A phenylalanine on one of the target's helices lies at the heart of this site, in a greasy patch of methionine and isoleucine bordered by aspartates. The target is a ketosteroid isomerase-like protein from Mucilaginibacter, and the binder is a 125-residue nanobody. All structures and binding effects described here are computed, and none is measured.

Target sequence: MTNKEIIAQVIEAFDNSDGATITSHMTDDVEWHMLGDQVYSGIETVKKFFNDNQDMKVTSSLKNHIIADGDTIVVNGEITCTISNGDLCNMYYCDIYELENFRIKKLTSYIVDKKG

Starting nanobody: DVQLVESGGGLVQPGGSLRLSCAASGRIFSLYSYGWFRQAPGKAREFVVAINRNGKTKDAVSLEGRFTISRDNAKNTVYLQINSLRPEDTAVYYCASLGRFISKVLDEEEDYAYWGQGTLVTVSS

Predicted complex (target, then binder):
Amino acid sequence: MTNKEIIAQVIEAFDNSDGATITSHMTDDVEWHMLGDQVYSGIETVKKFFNDNQDMKVTSSLKNHIIADGDTIVVNGEITCTISNGDLCNMYYCDIYELENFRIKKLTSYIVDKKG
Amino acid sequence: DVQLVESGGGLVQPGGSLRLSCAASGRIFSLYSYGWFRQAPGKAREFVVAINRNGKTKDAVSLEGRFTISRDNAKNTVYLQINSLRPEDTAVYYCASLGRFISKVLDEEEDYAYWGQGTLVTVSS
Repeated sequence: MTNKEIIAQVIEAFDNSDGATITSHMTDDVEWHMLGDQVYSGIETVKKFFNDNQDMKVTSSLKNHIIADGDTIVVNGEITCTISNGDLCNMYYCDIYELENFRIKKLTSYIVDKKG
Repeated sequence: DVQLVESGGGLVQPGGSLRLSCAASGRIFSLYSYGWFRQAPGKAREFVVAINRNGKTKDAVSLEGRFTISRDNAKNTVYLQINSLRPEDTAVYYCASLGRFISKVLDEEEDYAYWGQGTLVTVSS
């Protein structure tokens, strides 16, 4: 399985709120840098994030580009999700995946909230 | 940058009431969950009460319901109402928030990503 194929599975898992599949592709010492927000360090912290964030559901997902260069995969796109009580969250994103031995070692997320 | 700024602390008499405010900026307020912690002199910082973005609350059982959290999304402000003040309530009170997307009401200091500088409440004897 190529790094690009692994990330294709991971981004589909993000669309399905499937934290178990996402974390199965991560190293034990993974870092998730959600820029402008927080760094989640280590696999147990990332698992806790997904366990603590179960009320969000993706309702629309558009993947504009998936660009692979060796162990670095860049995905940008747009998502719409709902949270409890029907509130909407609309975002542009750019995610940079850095893999080590076919597992995600670092994820850097750039998230821009859409207006309106 | 996310900023949380507490206000409303001061000197109060036992049996009185006090309302603390926490103004949040640098984020879309309605998407986040907030909590209040306090640290008495010589003690560890402890959980007081929290509210998630949907208005669900959790309070520390030991505080016997004397502490009520609320939020005003239009004013980007979280409140702590403290009733029946006792000398042991003397502490620095901290506003804190969870990271983006966290919707649960969590009560551990390590769960909270952003912290205010605190406001001192002194209950006279």

Numbering runs sequentially along each chain and follows no antibody scheme. Mutations are always in the binder, and each mutant is compared with the parent sequence, meaning the best design so far.

Once N54H is made, the binder is predicted to grip the target more loosely than the parent sequence does. The original CDR2 asparagine hydrogen-bonds to target loop residues S84 and N85. The mutant has no reliable pose, though a bulkier ring may fit poorly against this loop.

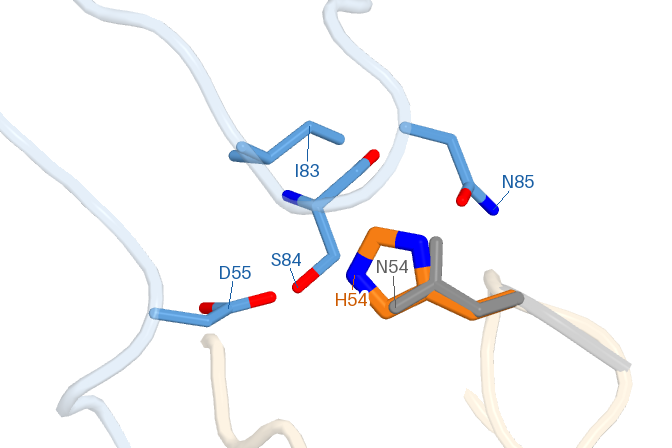
N54H laid onto the parent's pose near target S84 and N85, with the old side chain gray, the new one orange and target residues blue. Dashes in these pictures mark polar contacts in a single prediction; the text goes by what most predictions agree on, which may be fewer bonds.

The R53Y mutant shows reduced predicted binding. In CDR2, the arginine forms a salt bridge with target D55 and leans on target I83. Tyrosine gives up the charge for an aromatic ring, and in this background the complex is too uncertain to show what the ring does.

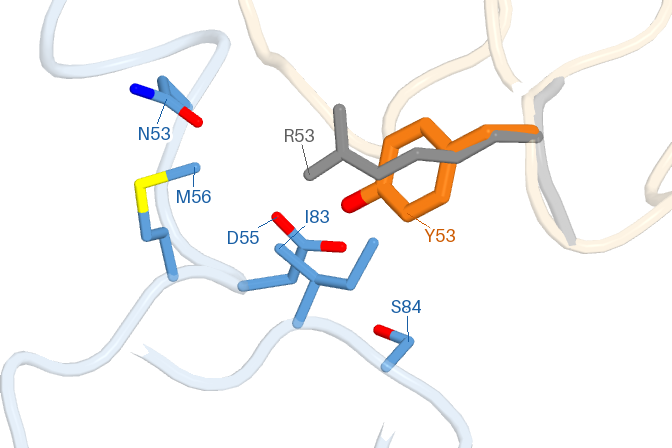
R53Y laid onto the parent's pose near target D55, M56 and I83.

Here F101L lowers predicted binding. This CDR3 phenylalanine nestles among target M34, F49, M56, M91 and I111. No dependable pose emerges, but the smaller leucine probably fills that hydrophobic pocket less completely.

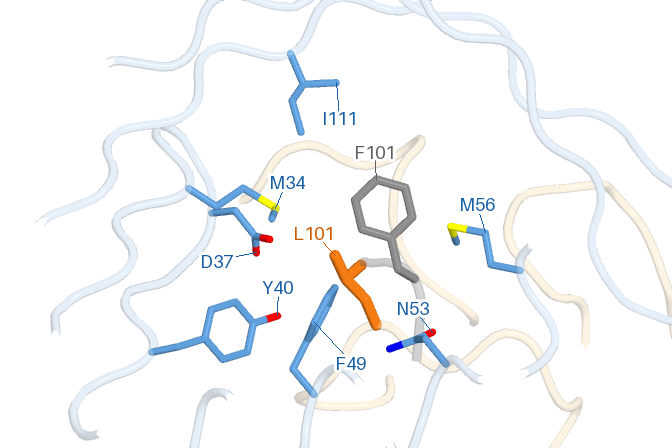
F101L among target M34, F49, M56 and I111.

In CDR3, L106F is expected to weaken binding. The leucine rests against target D52, on a helix. The mutant's placement is uncertain, and a rigid ring may be awkward at this charged edge.

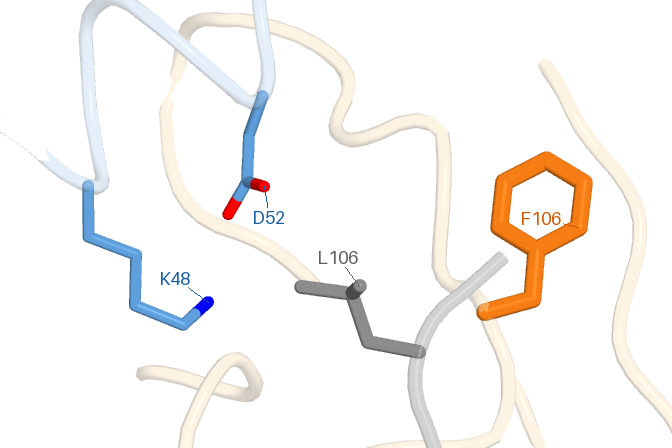
L106F beside target K48 and D52.

With N54T, the modelled grip is looser than the parent's. Threonine can hydrogen-bond, but its branched shape may not suit the spot where asparagine meets target S84 and N85. There is no trustworthy pose to check this against.

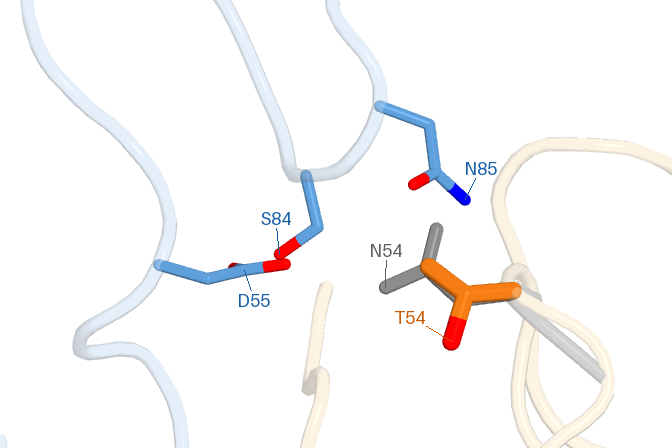
N54T laid onto the parent's pose near target S84 and N85.

The S103T mutant shows reduced computed binding. The CDR3 serine pairs its backbone with that of target D52 and hydrogen-bonds to target D55. The mutant cannot be placed reliably, perhaps because the added methyl crowds this close approach.

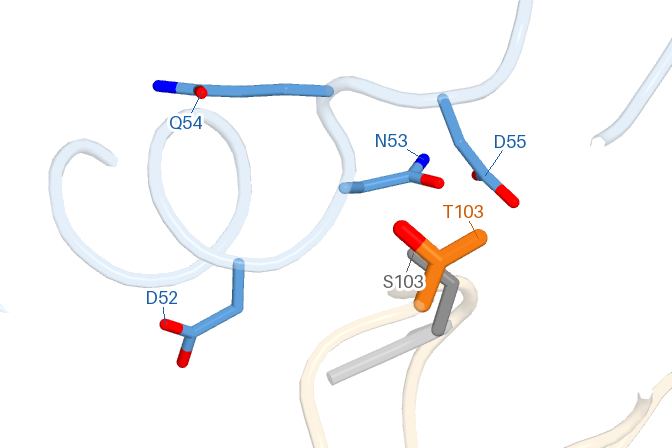
S103T laid onto the parent's pose near target D52 and D55.

G99N lowers predicted binding. The CDR3 glycine only grazes target D37 and Q38, so its contacts explain little, and the mutant's pose is unresolved. The loop may need glycine's flexibility or small size.

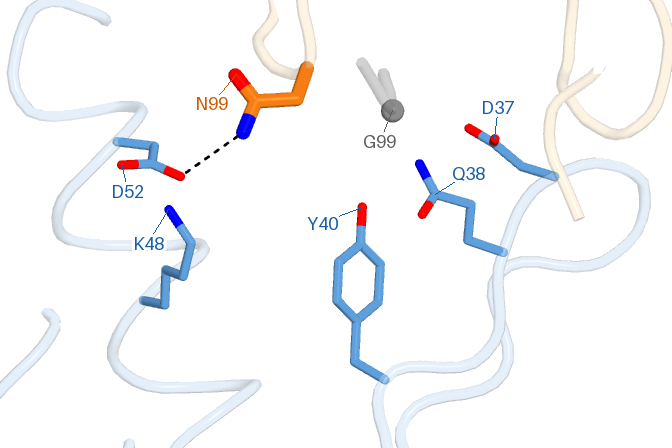
G99N near target D37, Q38 and Y40.

Across CDR1 and CDR2, I28M+R53Y+N54S is predicted to weaken binding. In the parent, I28 touches target D113, R53 meets target D55 and I83, and N54 bonds to target S84 and N85. With no credible pose and several mutations at once, none can be singled out.

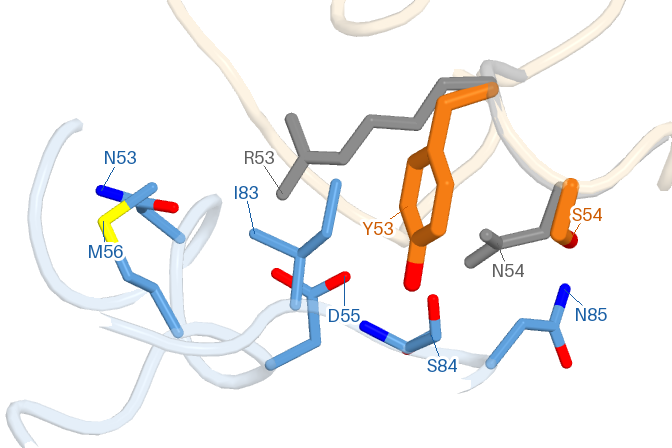
R53Y and N54S laid onto the parent's pose near target D55, I83, S84 and N85.

Once I28M+N54S+R100L is made, the binder is predicted to grip more tightly, and this mutant becomes the parent sequence. The flexible methionine keeps the contact with target D113 and also reaches target I111. Serine retains the hydrogen bond to target S84 and rests against target N85. In CDR3, leucine gives up arginine's salt bridge to target D113 and its contact with target I111, but keeps the backbone bond to target D37 and settles against that residue.

New hydrogen bonds also join binder D1 to target G36, binder Y32 to target D37 and binder R53 to target N53. The binder may be seating itself better overall, though no single mutation can take the credit.

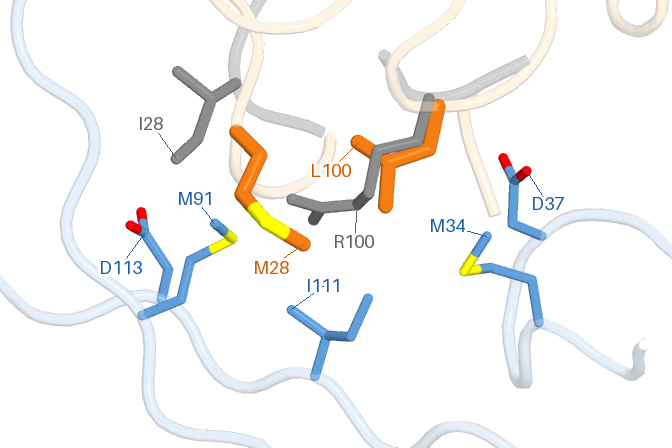
R100L and I28M near target D37, I111 and D113.

On this parent, the R53Y mutant shows greatly improved predicted binding and is carried forward. Tyrosine keeps arginine's hydrogen bond to target N53 and its contacts with target M56 and I83, and lies against target D55 in place of the salt bridge. A ring plausibly suits this partly greasy surface. Binder R27 gains bonds to the backbone of target L35 and I111, and binder M28 reaches target M91, while binder K104 loses its salt bridge to target D52.

This sequence differs from the earlier I28M+R53Y+N54S mutant only by R100L. The tyrosine's predicted benefit therefore seems to depend on its background, with binder L100 an important part of it.

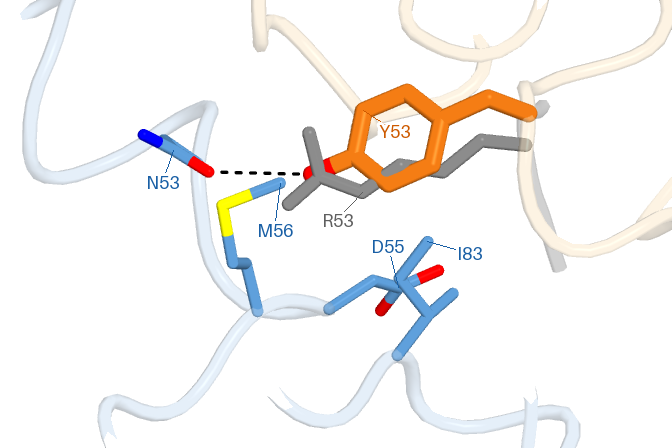
R53Y against target N53, D55, M56 and I83.

Here R27W+Y32K+Y114V lowers predicted binding. In CDR1, tryptophan lies against target G36 and D37 without arginine's bonds to the target backbone, and lysine hardly reaches target D37, to which tyrosine was bonded. In CDR3, valine loses tyrosine's bonds to target D37 and Q38. New hydrophobic contacts from binder L31 and L100 apparently cannot replace this polar network.

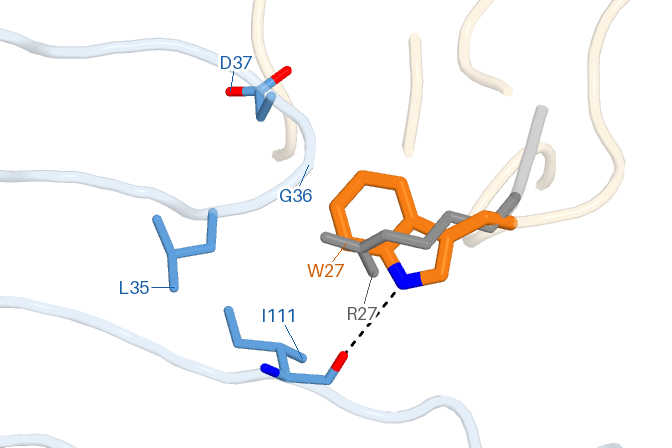
R27W near target L35, G36, D37 and I111.

In CDR2, Y53K is expected to weaken binding. Lysine restores a salt bridge to target D55 and still touches target M56 and I83, but loses the hydrogen bond to target N53. Binder M28 also slips away from target M91. In this background, tyrosine's shape and hydroxyl seem to be worth more than a positive charge.

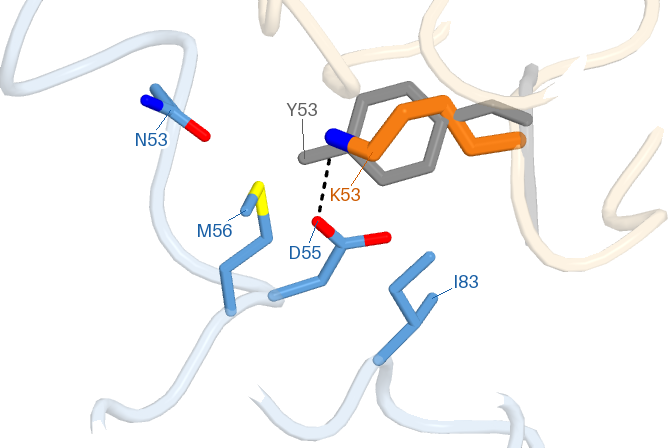
Y53K beside target N53, D55, M56 and I83.

With R27Y+L31G+S103N, the modelled grip is far looser than the parent's. Tyrosine touches target D113 but drops arginine's bonds to the backbone of target L35 and I111. Glycine removes the CDR1 leucine's contact with target C89. Asparagine merely brushes the stretch from target D52 to D55, where serine was closely bonded, and binder Y53 leaves target D55 and M56. Several anchors go together, so their shares are unknown.

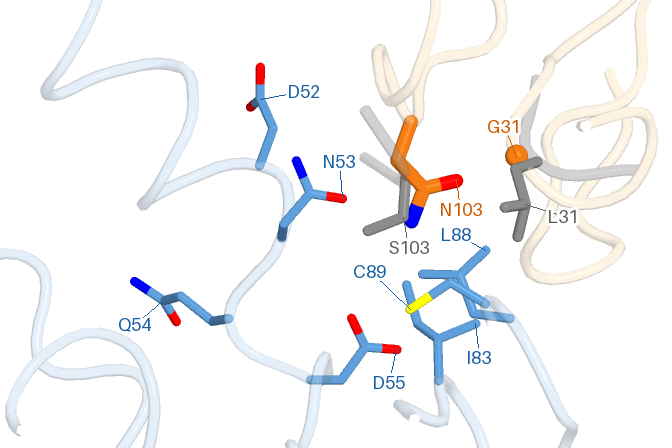
S103N and L31G with target D52, D55, L88 and C89.

The S30R+Y53P+I102M mutant shows reduced predicted binding. In CDR1, arginine adds a salt bridge to target D113 and a bond to the backbone of target L88, where serine had no lasting contact. In CDR3, methionine touches target F49 and D52, as isoleucine does. Proline meets target L88 but abandons tyrosine's contacts with target N53, D55, M56 and I83. That loss is a plausible cause, though it is not tested alone.

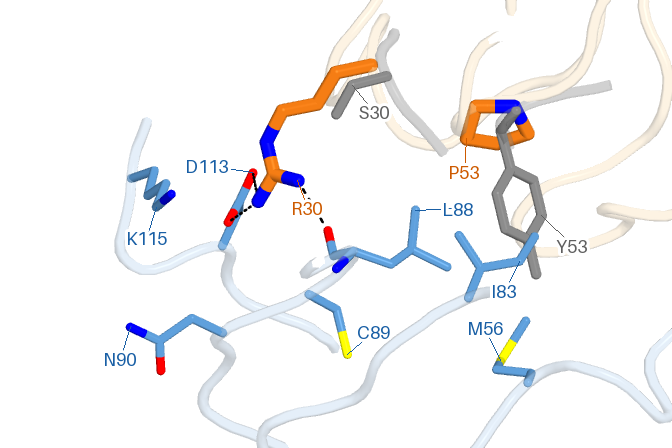
Y53P and S30R near target M56, I83, L88 and D113.

N52A keeps predicted binding about steady, and the parent sequence is retained. The CDR2 asparagine's hydrogen bond to target D55 disappears, and binder S54 lets go of target S84 and N85. Binder S103 gains a bond to target D55, which may compensate.

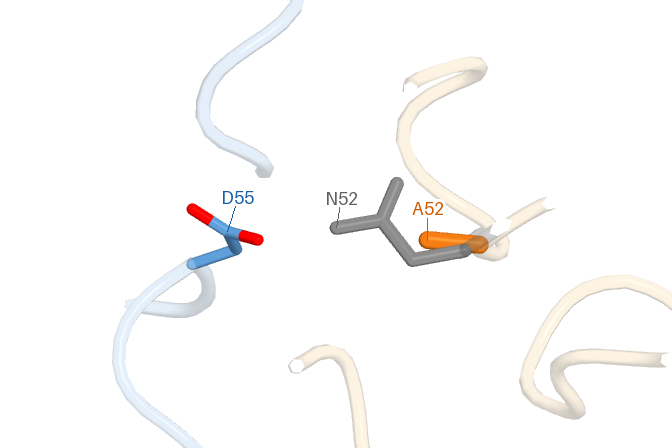
N52A beside target D55.

At the same CDR2 position, N52R is predicted to weaken binding sharply. Arginine might seem a natural partner for target D55, yet the mutant has no convincing pose. Since alanine is tolerated, added bulk or charge is a likelier cause than the loss of asparagine's hydrogen bond.

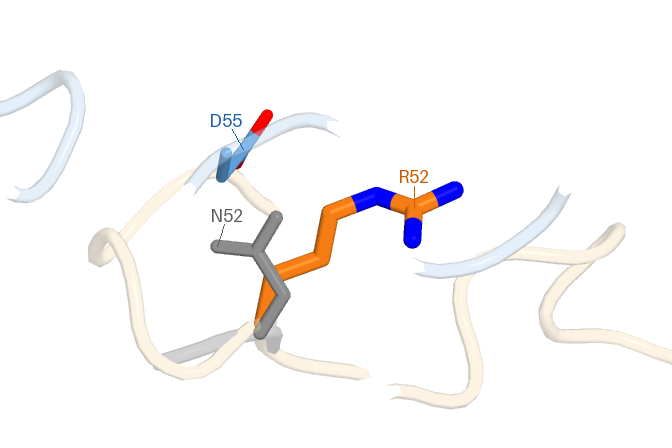
N52R laid onto the parent's pose near target D55.

Once S54A+F101L+D111N is made, the binder is expected to grip far more loosely than the parent does. Alanine lacks the hydroxyl that serine offers target D55 and S84, leucine shrinks the side chain in the hydrophobic pocket, and asparagine removes the CDR3 charge that pairs with target K48. The pose is unreliable. F101L is unfavorable alone in the starting design, so it probably contributes here.

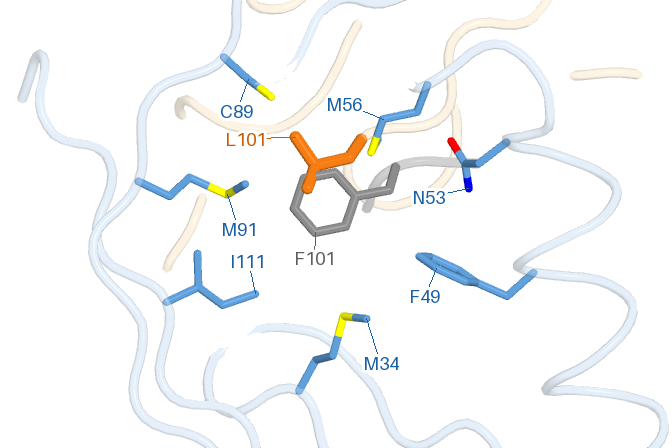
F101L among target M34, F49, M56, M91 and I111.

The best design overall carries I28M+R53Y+N54S+R100L. It is predicted to bind far better than the starting nanobody, with a confidently modelled interface.

Final nanobody: DVQLVESGGGLVQPGGSLRLSCAASGRMFSLYSYGWFRQAPGKAREFVVAINYSGKTKDAVSLEGRFTISRDNAKNTVYLQINSLRPEDTAVYYCASLGLFISKVLDEEEDYAYWGQGTLVTVSS

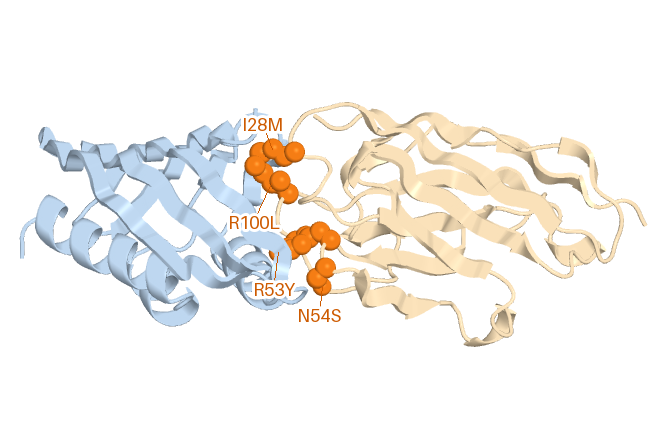
The whole final complex, with the target pale blue, the binder pale orange and side chains that differ from the start as orange spheres.

For this target, the predictions favor an aromatic core ringed by close hydrogen bonds. Binder position 101 does better with phenylalanine than leucine in the pocket around target F49. Position 53 favors tyrosine against target M56 and I83, provided I28M+N54S+R100L is in place. That set supplies methionine near target M91 and I111, a small hydroxyl near target S84 and leucine beside target D37.

At the rim, the predictions favor serine at binder position 103, close to the backbone from target D52 to D55. They also support keeping binder R27 for the backbone of target L35 and I111, binder Y32 and Y114 for target D37, and binder D111 for target K48, although these are only tested in combination.

The changes to avoid are larger side chains at binder positions 52, 99, 103 and 106, and histidine or threonine at 54. Despite the target's many aspartates, adding positive charge does not improve predicted binding in any of these mutants, which suggests that fit matters more here than extra salt bridges.